User: What chemical problem does this site on YtxJ, the bacillithiol system redox-active protein from Bacteroidota, pose for an antibody Fv?

The target sequence: MGWFSTNNKSSFNWLVIQDDLSYGEAIQKSYEEKVLIFKHSTRCSISSMALNRIESNEPAQIKACYYLDLIKYRSISNKIEVDFQVKHESPQVLVIENGKCIYHTSHNDISWSKIP

The starting Fv: VH: QVQLVQSGAEVKKPGSSVKVSCKASGGTFSDYILSWVRQAPGQGLEYLGEVDSYDGFINYNKKFKGRVTITADKSTSTAYMELSSLRSEDTAVYYCAREEFPEEGGDDYKEYWGQGTMVTVSS VL: DVVMTQSPLSLPVTLGQPASISCRSSQSLYNRFDKGFLNWFQQRPGQSPRRLIYKVSTRDSGVPDRFSGSGSGTDFTLKISRVEAEDVGVYYCMQDLSLPFTFGQGTKLEIK

Co-folded model of the target and the binder:
Amino acid sequence: MGWFSTNNKSSFNWLVIQDDLSYGEAIQKSYEEKVLIFKHSTRCSISSMALNRIESNEPAQIKACYYLDLIKYRSISNKIEVDFQVKHESPQVLVIENGKCIYHTSHNDISWSKIP
Amino acid sequence: QVQLVQSGAEVKKPGSSVKVSCKASGGTFSDYILSWVRQAPGQGLEYLGEVDSYDGFINYNKKFKGRVTITADKSTSTAYMELSSLRSEDTAVYYCAREEFPEEGGDDYKEYWGQGTMVTVSS
Amino acid sequence: DVVMTQSPLSLPVTLGQPASISCRSSQSLYNRFDKGFLNWFQQRPGQSPRRLIYKVSTRDSGVPDRFSGSGSGTDFTLKISRVEAEDVGVYYCMQDLSLPFTFGQGTKLEIK
Repeated sequence: MGWFSTNNKSSFNWLVIQDDLSYGEAIQKSYEEKVLIFKHSTRCSISSMALNRIESNEPAQIKACYYLDLIKYRSISNKIEVDFQVKHESPQVLVIENGKCIYHTSHNDISWSKIP
Repeated sequence: QVQLVQSGAEVKKPGSSVKVSCKASGGTFSDYILSWVRQAPGQGLEYLGEVDSYDGFINYNKKFKGRVTITADKSTSTAYMELSSLRSEDTAVYYCAREEFPEEGGDDYKEYWGQGTMVTVSS
Repeated sequence: DVVMTQSPLSLPVTLGQPASISCRSSQSLYNRFDKGFLNWFQQRPGQSPRRLIYKVSTRDSGVPDRFSGSGSGTDFTLKISRVEAEDVGVYYCMQDLSLPFTFGQGTKLEIK
């Protein structure tokens, strides 16, 4: 059997943004390949549902996926808004390529089917 | 240190609307989530919806989405919940609750509740 | 909707003795980055609810350390190590993972 224990394990690998260094690394990585930044609200069920959708249903179209706790690291969330001129929303996904935001979406629109 | 003061009790007829206010005082500049919860007499708690002060996004319990409207007025530090098309089963105490986000890098959330507003719907 | 089921619904306790309240959810409340979306509230007679515990085991500010929460997946427990007279009231678990957020039926704690 073992269905219960194996079905809840995630194979999705998140890189974590938690300081200016890791944020800078995500941006530098965008010059090598597309980067996805998921701004997650740990107090929002819509954000949790969006996170689960990204983790569980689609083959990852983007290999470099970064997770930001936007409540805990609000200064970085605010910096993302300024750096890419994308109005903050919670939850929010940004796709970065060559240091530029080429796509963003939020809330219930977050899914691999809508990410380029 | 935050205090939430709600508007007074109301008696309403079926089919009408009620608007309950929740005014915050003693607050900080912290971002927060403000929720509305009700409790029918002798019963448990039921979630109605919430607003996130950070981006203004509102979540509704879809059971009430067509009848509940949540708004906020930042200039008066007052949130509102309006319930329309009232029925006798809407008789309840309506609470606002506010969860303040922690300081940067922290995880110490604080939660405050209003005193409750009794809404009685009688035919 | 996620169904939250509490046990027992009525809990008479002798002062100074431990008390334990169970809560079961119809779906896992576990998130990979968070320990769980399970909260505990206390409502004393005639008062508004007060959050005691969030994220399964984190005590809210000003909550005495005789209150503790534990659990995982779908099974959660609130413990009071030594019941005091001021602990009389109704205790609710609540999940905030999936909309609509839902509460358990409540457990009425009484001093016998």

Expert: The site mixes charged side chains, including R43, R74, E55 and D69, with nonpolar ones such as W14, L51 and I71. A binder has to cover the greasy patches while compensating the charges it removes from water. All structures and outcomes here are computed rather than measured, with each edit's effect inferred from how a model scores the interface.

Binder residues carry H: or L: for the heavy or light chain, and target residues have no prefix. Numbering is sequential along each chain. Each design is built on, and compared with, the best so far, called the incumbent.

User: What happens with H:F57Q and L:L99T?

Expert: This design ranks higher than the start and becomes the incumbent. H:F57 lies against I46 and H107, and L:L99 also covers I46. The new glutamine only grazes I46, S90 and H107, while the threonine brushes S45. Lighter contact does not explain the gain, and neither edit can be credited alone.

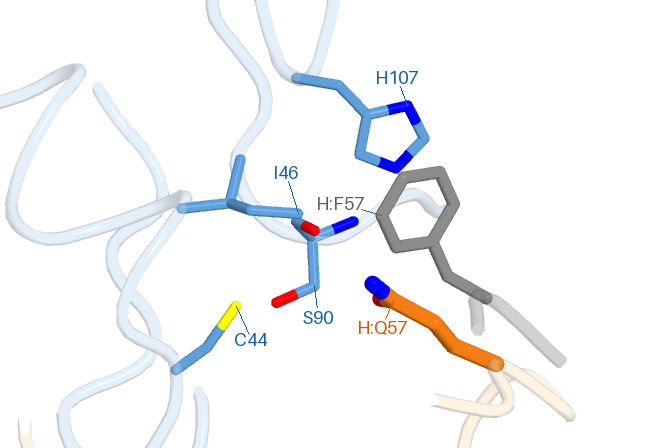
H:F57Q is shown near C44, I46, S90 and H107, with the old side chain gray, the new one orange and target residues blue. In every panel, a dashed line is a polar contact in that particular model; the description keeps to bonds found in a majority of the models.

User: How does L:R32F fare?

Expert: Computed binding goes down. The arginine forms a salt bridge with E55 and a hydrogen bond to the F12 backbone. Phenylalanine rests against W14 and E55 but can make neither bond, which probably outweighs the added packing. The pose also shifts, and H:E99 loses its salt bridge to R43.

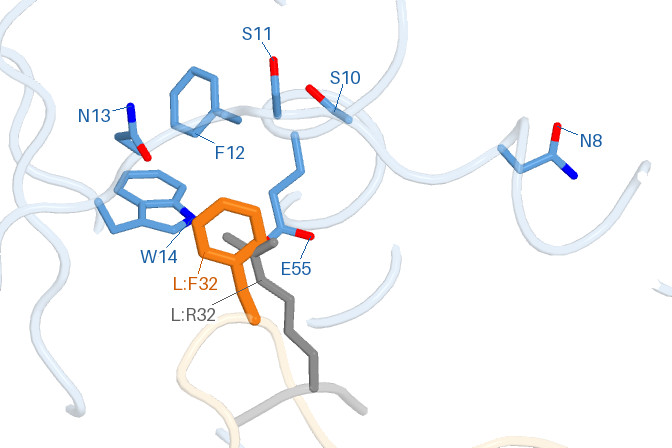
L:R32F is shown with F12, W14 and E55.

User: What about L:N31D with L:K35R?

Expert: The predicted effect is positive, and both edits join the incumbent. L:K35 has no stable target partner, whereas arginine hydrogen-bonds to Y67 and pairs with D69. Its broad guanidinium group plausibly suits these two acceptors. L:N31 skims S48, and the aspartate makes no lasting contact.

The arginine is the likelier contributor, but it is not isolated, and the pose moves too. H:D52 gains a salt bridge to R74 and H:D55 a hydrogen bond to H88, while H:E99 parts from R43.

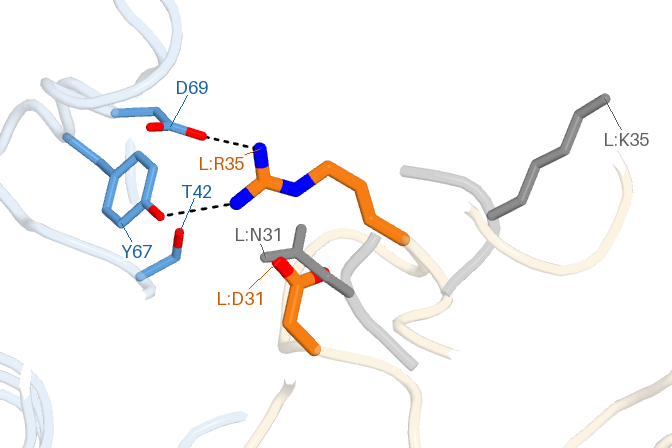
L:K35R and L:N31D are shown with T42, Y67 and D69, the old binder laid onto the new pose.

User: And H:I33F?

Expert: It is inferior by the score. Isoleucine sits against R43, and phenylalanine reaches both R43 and I71. However, the pose shifts, trading the H:D52 bridge to R74 and the H:D55 bond to H88 for other contacts. The ring may be too bulky to fit without disturbing its neighbours.

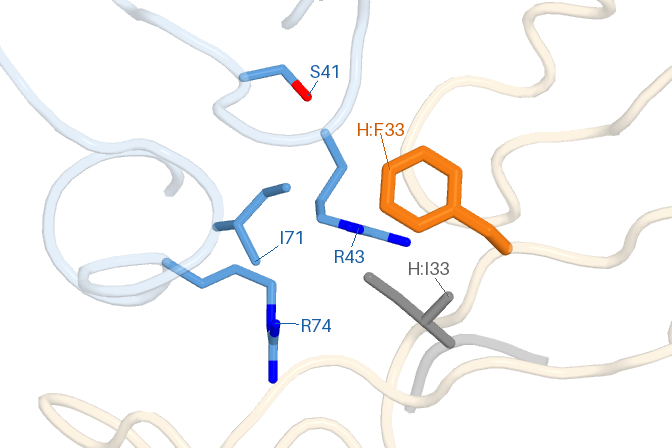
H:I33F appears beside S41, R43, I71 and R74.

User: What do H:I33S and L:L97T do together?

Expert: The design ranks far lower. Serine gives up the isoleucine's contact with R43, while the light-chain edit exchanges a faint touch on T42 for one on S48. Contacts around R43 rearrange, and the H:D52 bridge to R74 disappears. A small polar residue may support R43 poorly, though either edit could contribute to the drop.

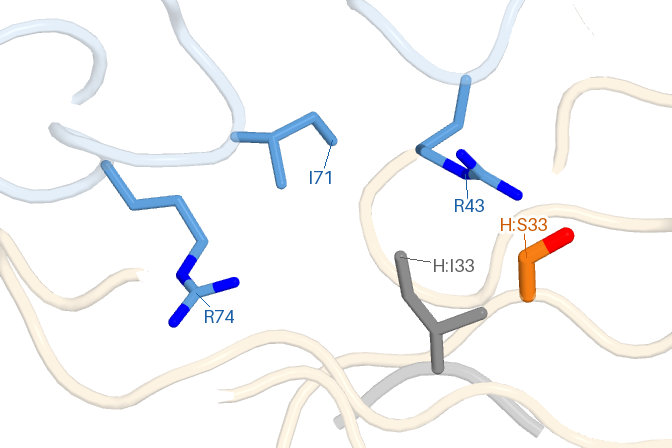
H:I33S is drawn with R43, I71 and R74.

User: How about H:D31Y with H:I33A?

Expert: The pair is predicted to be harmful. Tyrosine stays against R74 but cannot keep the aspartate's salt bridge. Alanine hardly reaches R43, which also switches its salt bridge from L:D96 to H:E99. The edits cannot be separated, but the results at H:33 are consistent with a preference for a medium-sized hydrophobic side chain.

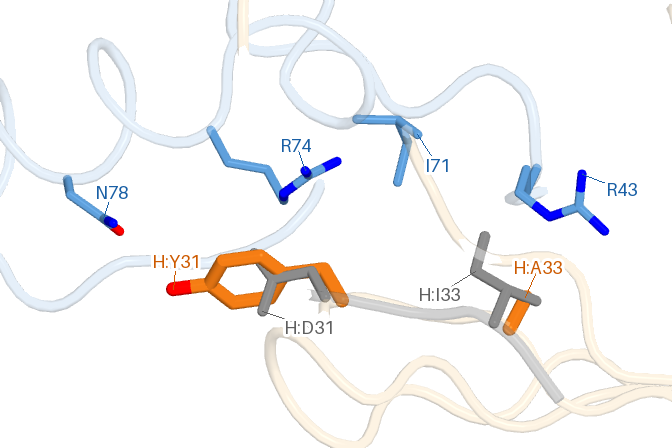
H:D31Y and H:I33A are shown with R43, I71, R74 and N78.

User: What is the effect of H:D55S?

Expert: The predicted effect is negative. Aspartate nestles against H88 and hydrogen-bonds to it, whereas serine only brushes H88 and S90. Nearby, H:Q57 loses its bond to the S90 backbone and H:D52 its bridge to R74. Serine may be too short to anchor this loop.

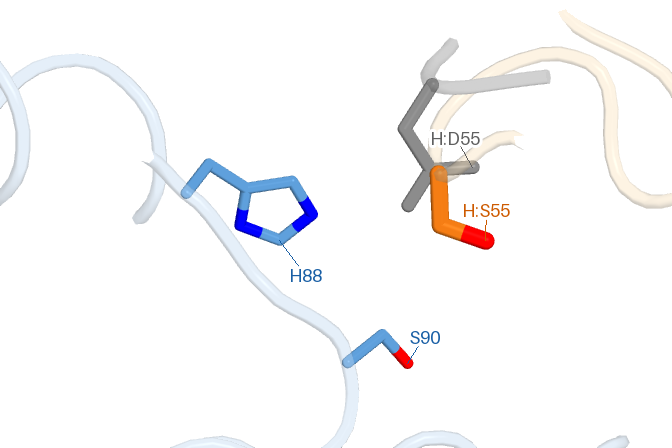
H:D55S appears next to H88 and S90.

User: Where does L:R32W land?

Expert: It ranks lower than the incumbent. In the current pose, arginine lies along L51 and E55, hydrogen-bonds to N52 and forms a salt bridge with E55. Tryptophan contacts K9 and W14 instead. It removes a positive charge close to K9, but that relief apparently does not repay the lost polar bonds.

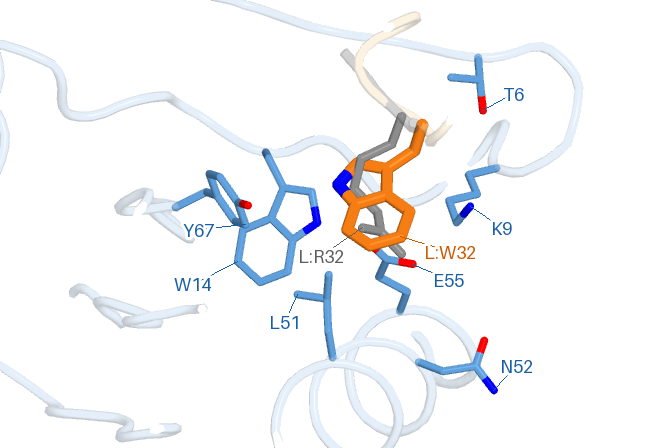
L:R32W is drawn among K9, W14, L51, N52 and E55.

User: What comes of H:Y109E plus L:F37L?

Expert: Predicted binding goes down. H:Y109 has a glancing contact with K72 and L:F37 leans on T42, while neither replacement holds a target contact. Glutamate therefore finds no salt bridge with K72, despite the opposite charge. L:R35 also loses its bond to Y67, so one or both rings may help position neighbouring residues.

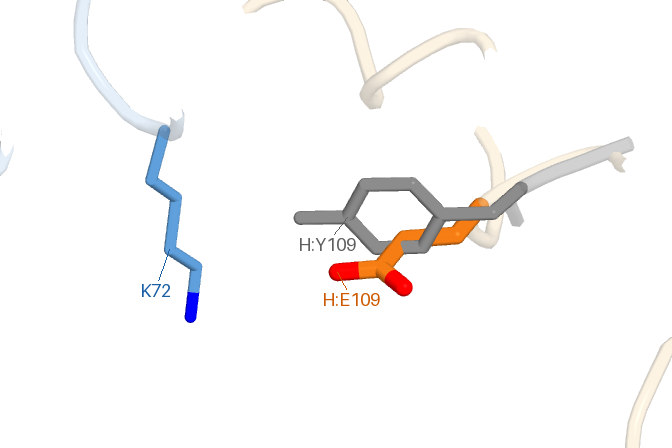
H:Y109E is shown with K72.

User: And L:F101L?

Expert: This edit is predicted to be harmless, ranking about level, and the incumbent stays. Phenylalanine presses against R43, which leucine scarcely reaches. R43 gains a salt bridge with H:E99 and contact with L:T99, while the bridges from L:D96 to R43 and H:D31 to R74 are lost. These changes may roughly cancel.

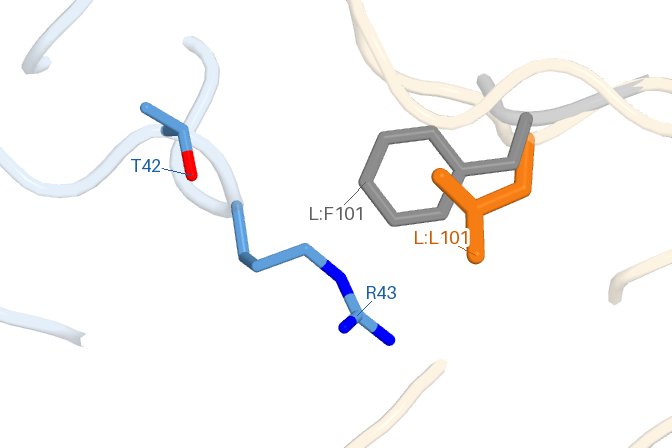
L:F101L appears with T42 and R43.

User: How do H:S35G and L:D96N compare with the incumbent?

Expert: Together they are inferior by the score. Asparagine resembles aspartate in shape but lacks its charge, and the salt bridge to R43 gives way to slight contact with T42 and R43. Glycine removes the serine's marginal touch on R43, and H:E50 stops packing there too. Lost charge pairing is a plausible cause, although glycine could also loosen the local structure.

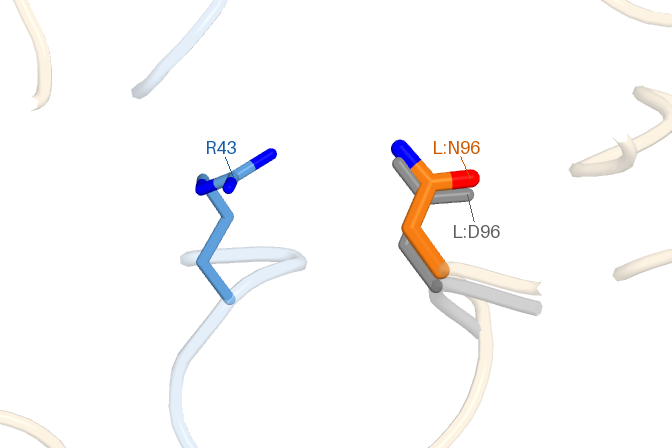
L:D96N is drawn beside R43.

User: What about H:Q57K and H:Y109F?

Expert: Computed binding goes down sharply. In the incumbent, H:Q57 rests on C44 and hydrogen-bonds to both the backbone and side chain of S90, while H:Y109 just reaches K72. The edited Fv cannot be placed reliably, so there are no new contacts to interpret. Lysine adds charge and cannot accept hydrogen bonds as the amide can, but its role is conjecture.

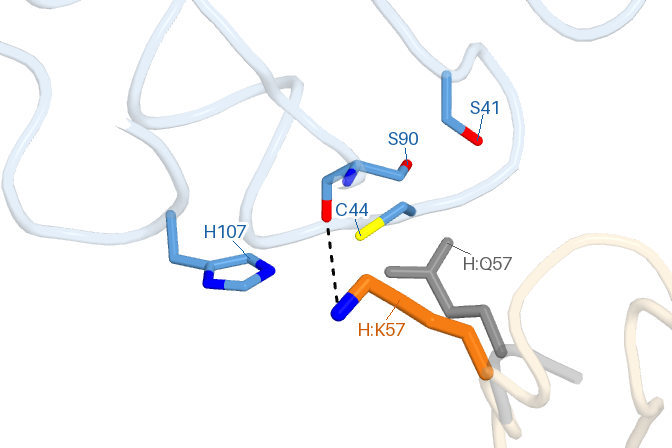
H:Q57K is shown with S41, C44, S90 and H107.

User: What follows from H:F101D with L:F37Y?

Expert: The predicted effect is strongly negative. The original rings cover I71 and T42, respectively, and again the new design has no trustworthy pose. Aspartate beside the nonpolar I71 could be costly, as could fitting an extra hydroxyl near T42, but neither idea is tested alone.

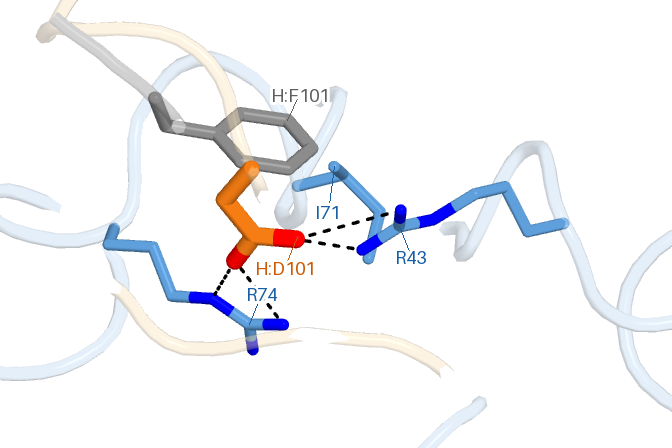
H:F101D appears with R43, I71 and R74.

User: How does L:R32S do?

Expert: It is predicted to be harmful. Serine retains only a trace of contact with E55, losing the salt bridge, the N52 hydrogen bond and the L51 packing. Since two aromatics and a small polar residue all fall short, this position seems to favor arginine's combination of reach, charge and hydrogen-bond donors.

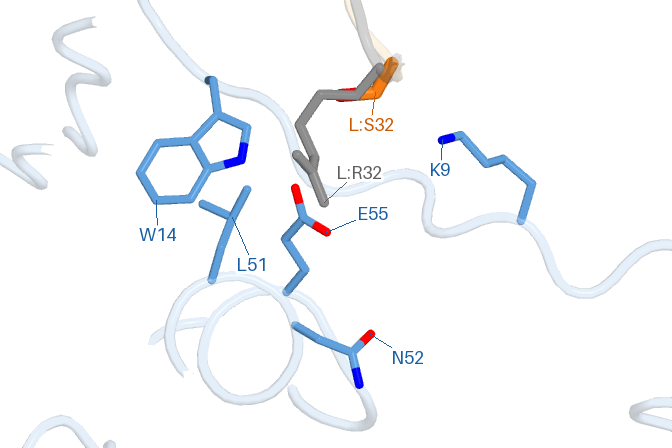
L:R32S is shown near L51, N52 and E55.

User: And H:D52F?

Expert: This design is superior by the score and becomes the incumbent. Aspartate forms a salt bridge with R74, whereas phenylalanine lies against both I71 and R74. The H:P102 backbone gains a hydrogen bond to R74, and H:E104 no longer sits close to the like-charged D20. Because H:D31 still pairs with R74, a second acid may be worth less than a ring covering the arginine and its nonpolar neighbour.

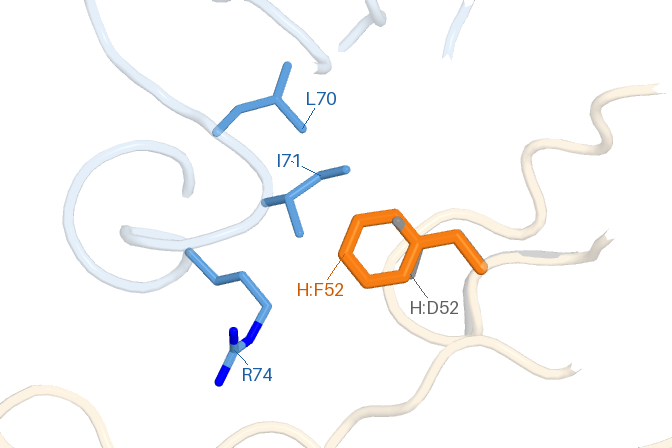
H:D52F is drawn with L70, I71 and R74.

User: Which design is best overall?

Expert: The one carrying H:D52F, H:F57Q, L:N31D, L:K35R and L:L99T. It ranks far higher than the start, although its predicted interface is only moderately confident.

Its sequence: VH: QVQLVQSGAEVKKPGSSVKVSCKASGGTFSDYILSWVRQAPGQGLEYLGEVFSYDGQINYNKKFKGRVTITADKSTSTAYMELSSLRSEDTAVYYCAREEFPEEGGDDYKEYWGQGTMVTVSS VL: DVVMTQSPLSLPVTLGQPASISCRSSQSLYDRFDRGFLNWFQQRPGQSPRRLIYKVSTRDSGVPDRFSGSGSGTDFTLKISRVEAEDVGVYYCMQDLSTPFTFGQGTKLEIK

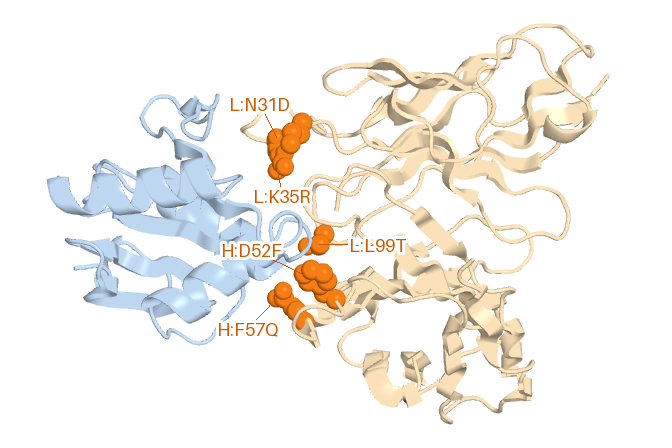
The whole final complex is shown with the target pale blue, the binder pale orange and the side chains that differ from the start as orange spheres.

User: What does this target want from a binder?

Expert: The predictions favor giving the target's two arginines both charge partners and nonpolar cover. R43 pairs with acids at H:50 and L:96 and rests against isoleucine at H:33 and phenylalanine at L:101, where leucine is tolerated. R74 pairs with H:D31, while phenylalanines at H:52 and H:101 cover it and I71. H:Y54 adds hydrogen bonds to S77 and N78, though no edit tests it.

Around that core, the favored polar side chains are those that reach specific partners: aspartate at H:55 for H88, glutamine at H:57 for S90, arginine at L:32 for N52 and E55, and arginine at L:35 for Y67 and D69. Support for H:Q57 and L:R35 comes only from paired edits.

The predictions argue against aromatics or serine at L:32, phenylalanine at H:33 and serine at H:55. Less directly, paired edits warn against shrinking H:I33, neutralizing H:D31 or L:D96, altering L:F37, or placing lysine at H:57 or an acid at H:101 or H:109. An opposite charge nearby does not guarantee the best fit: where a target arginine already has an acidic partner, an aromatic ring can rank higher than another acid.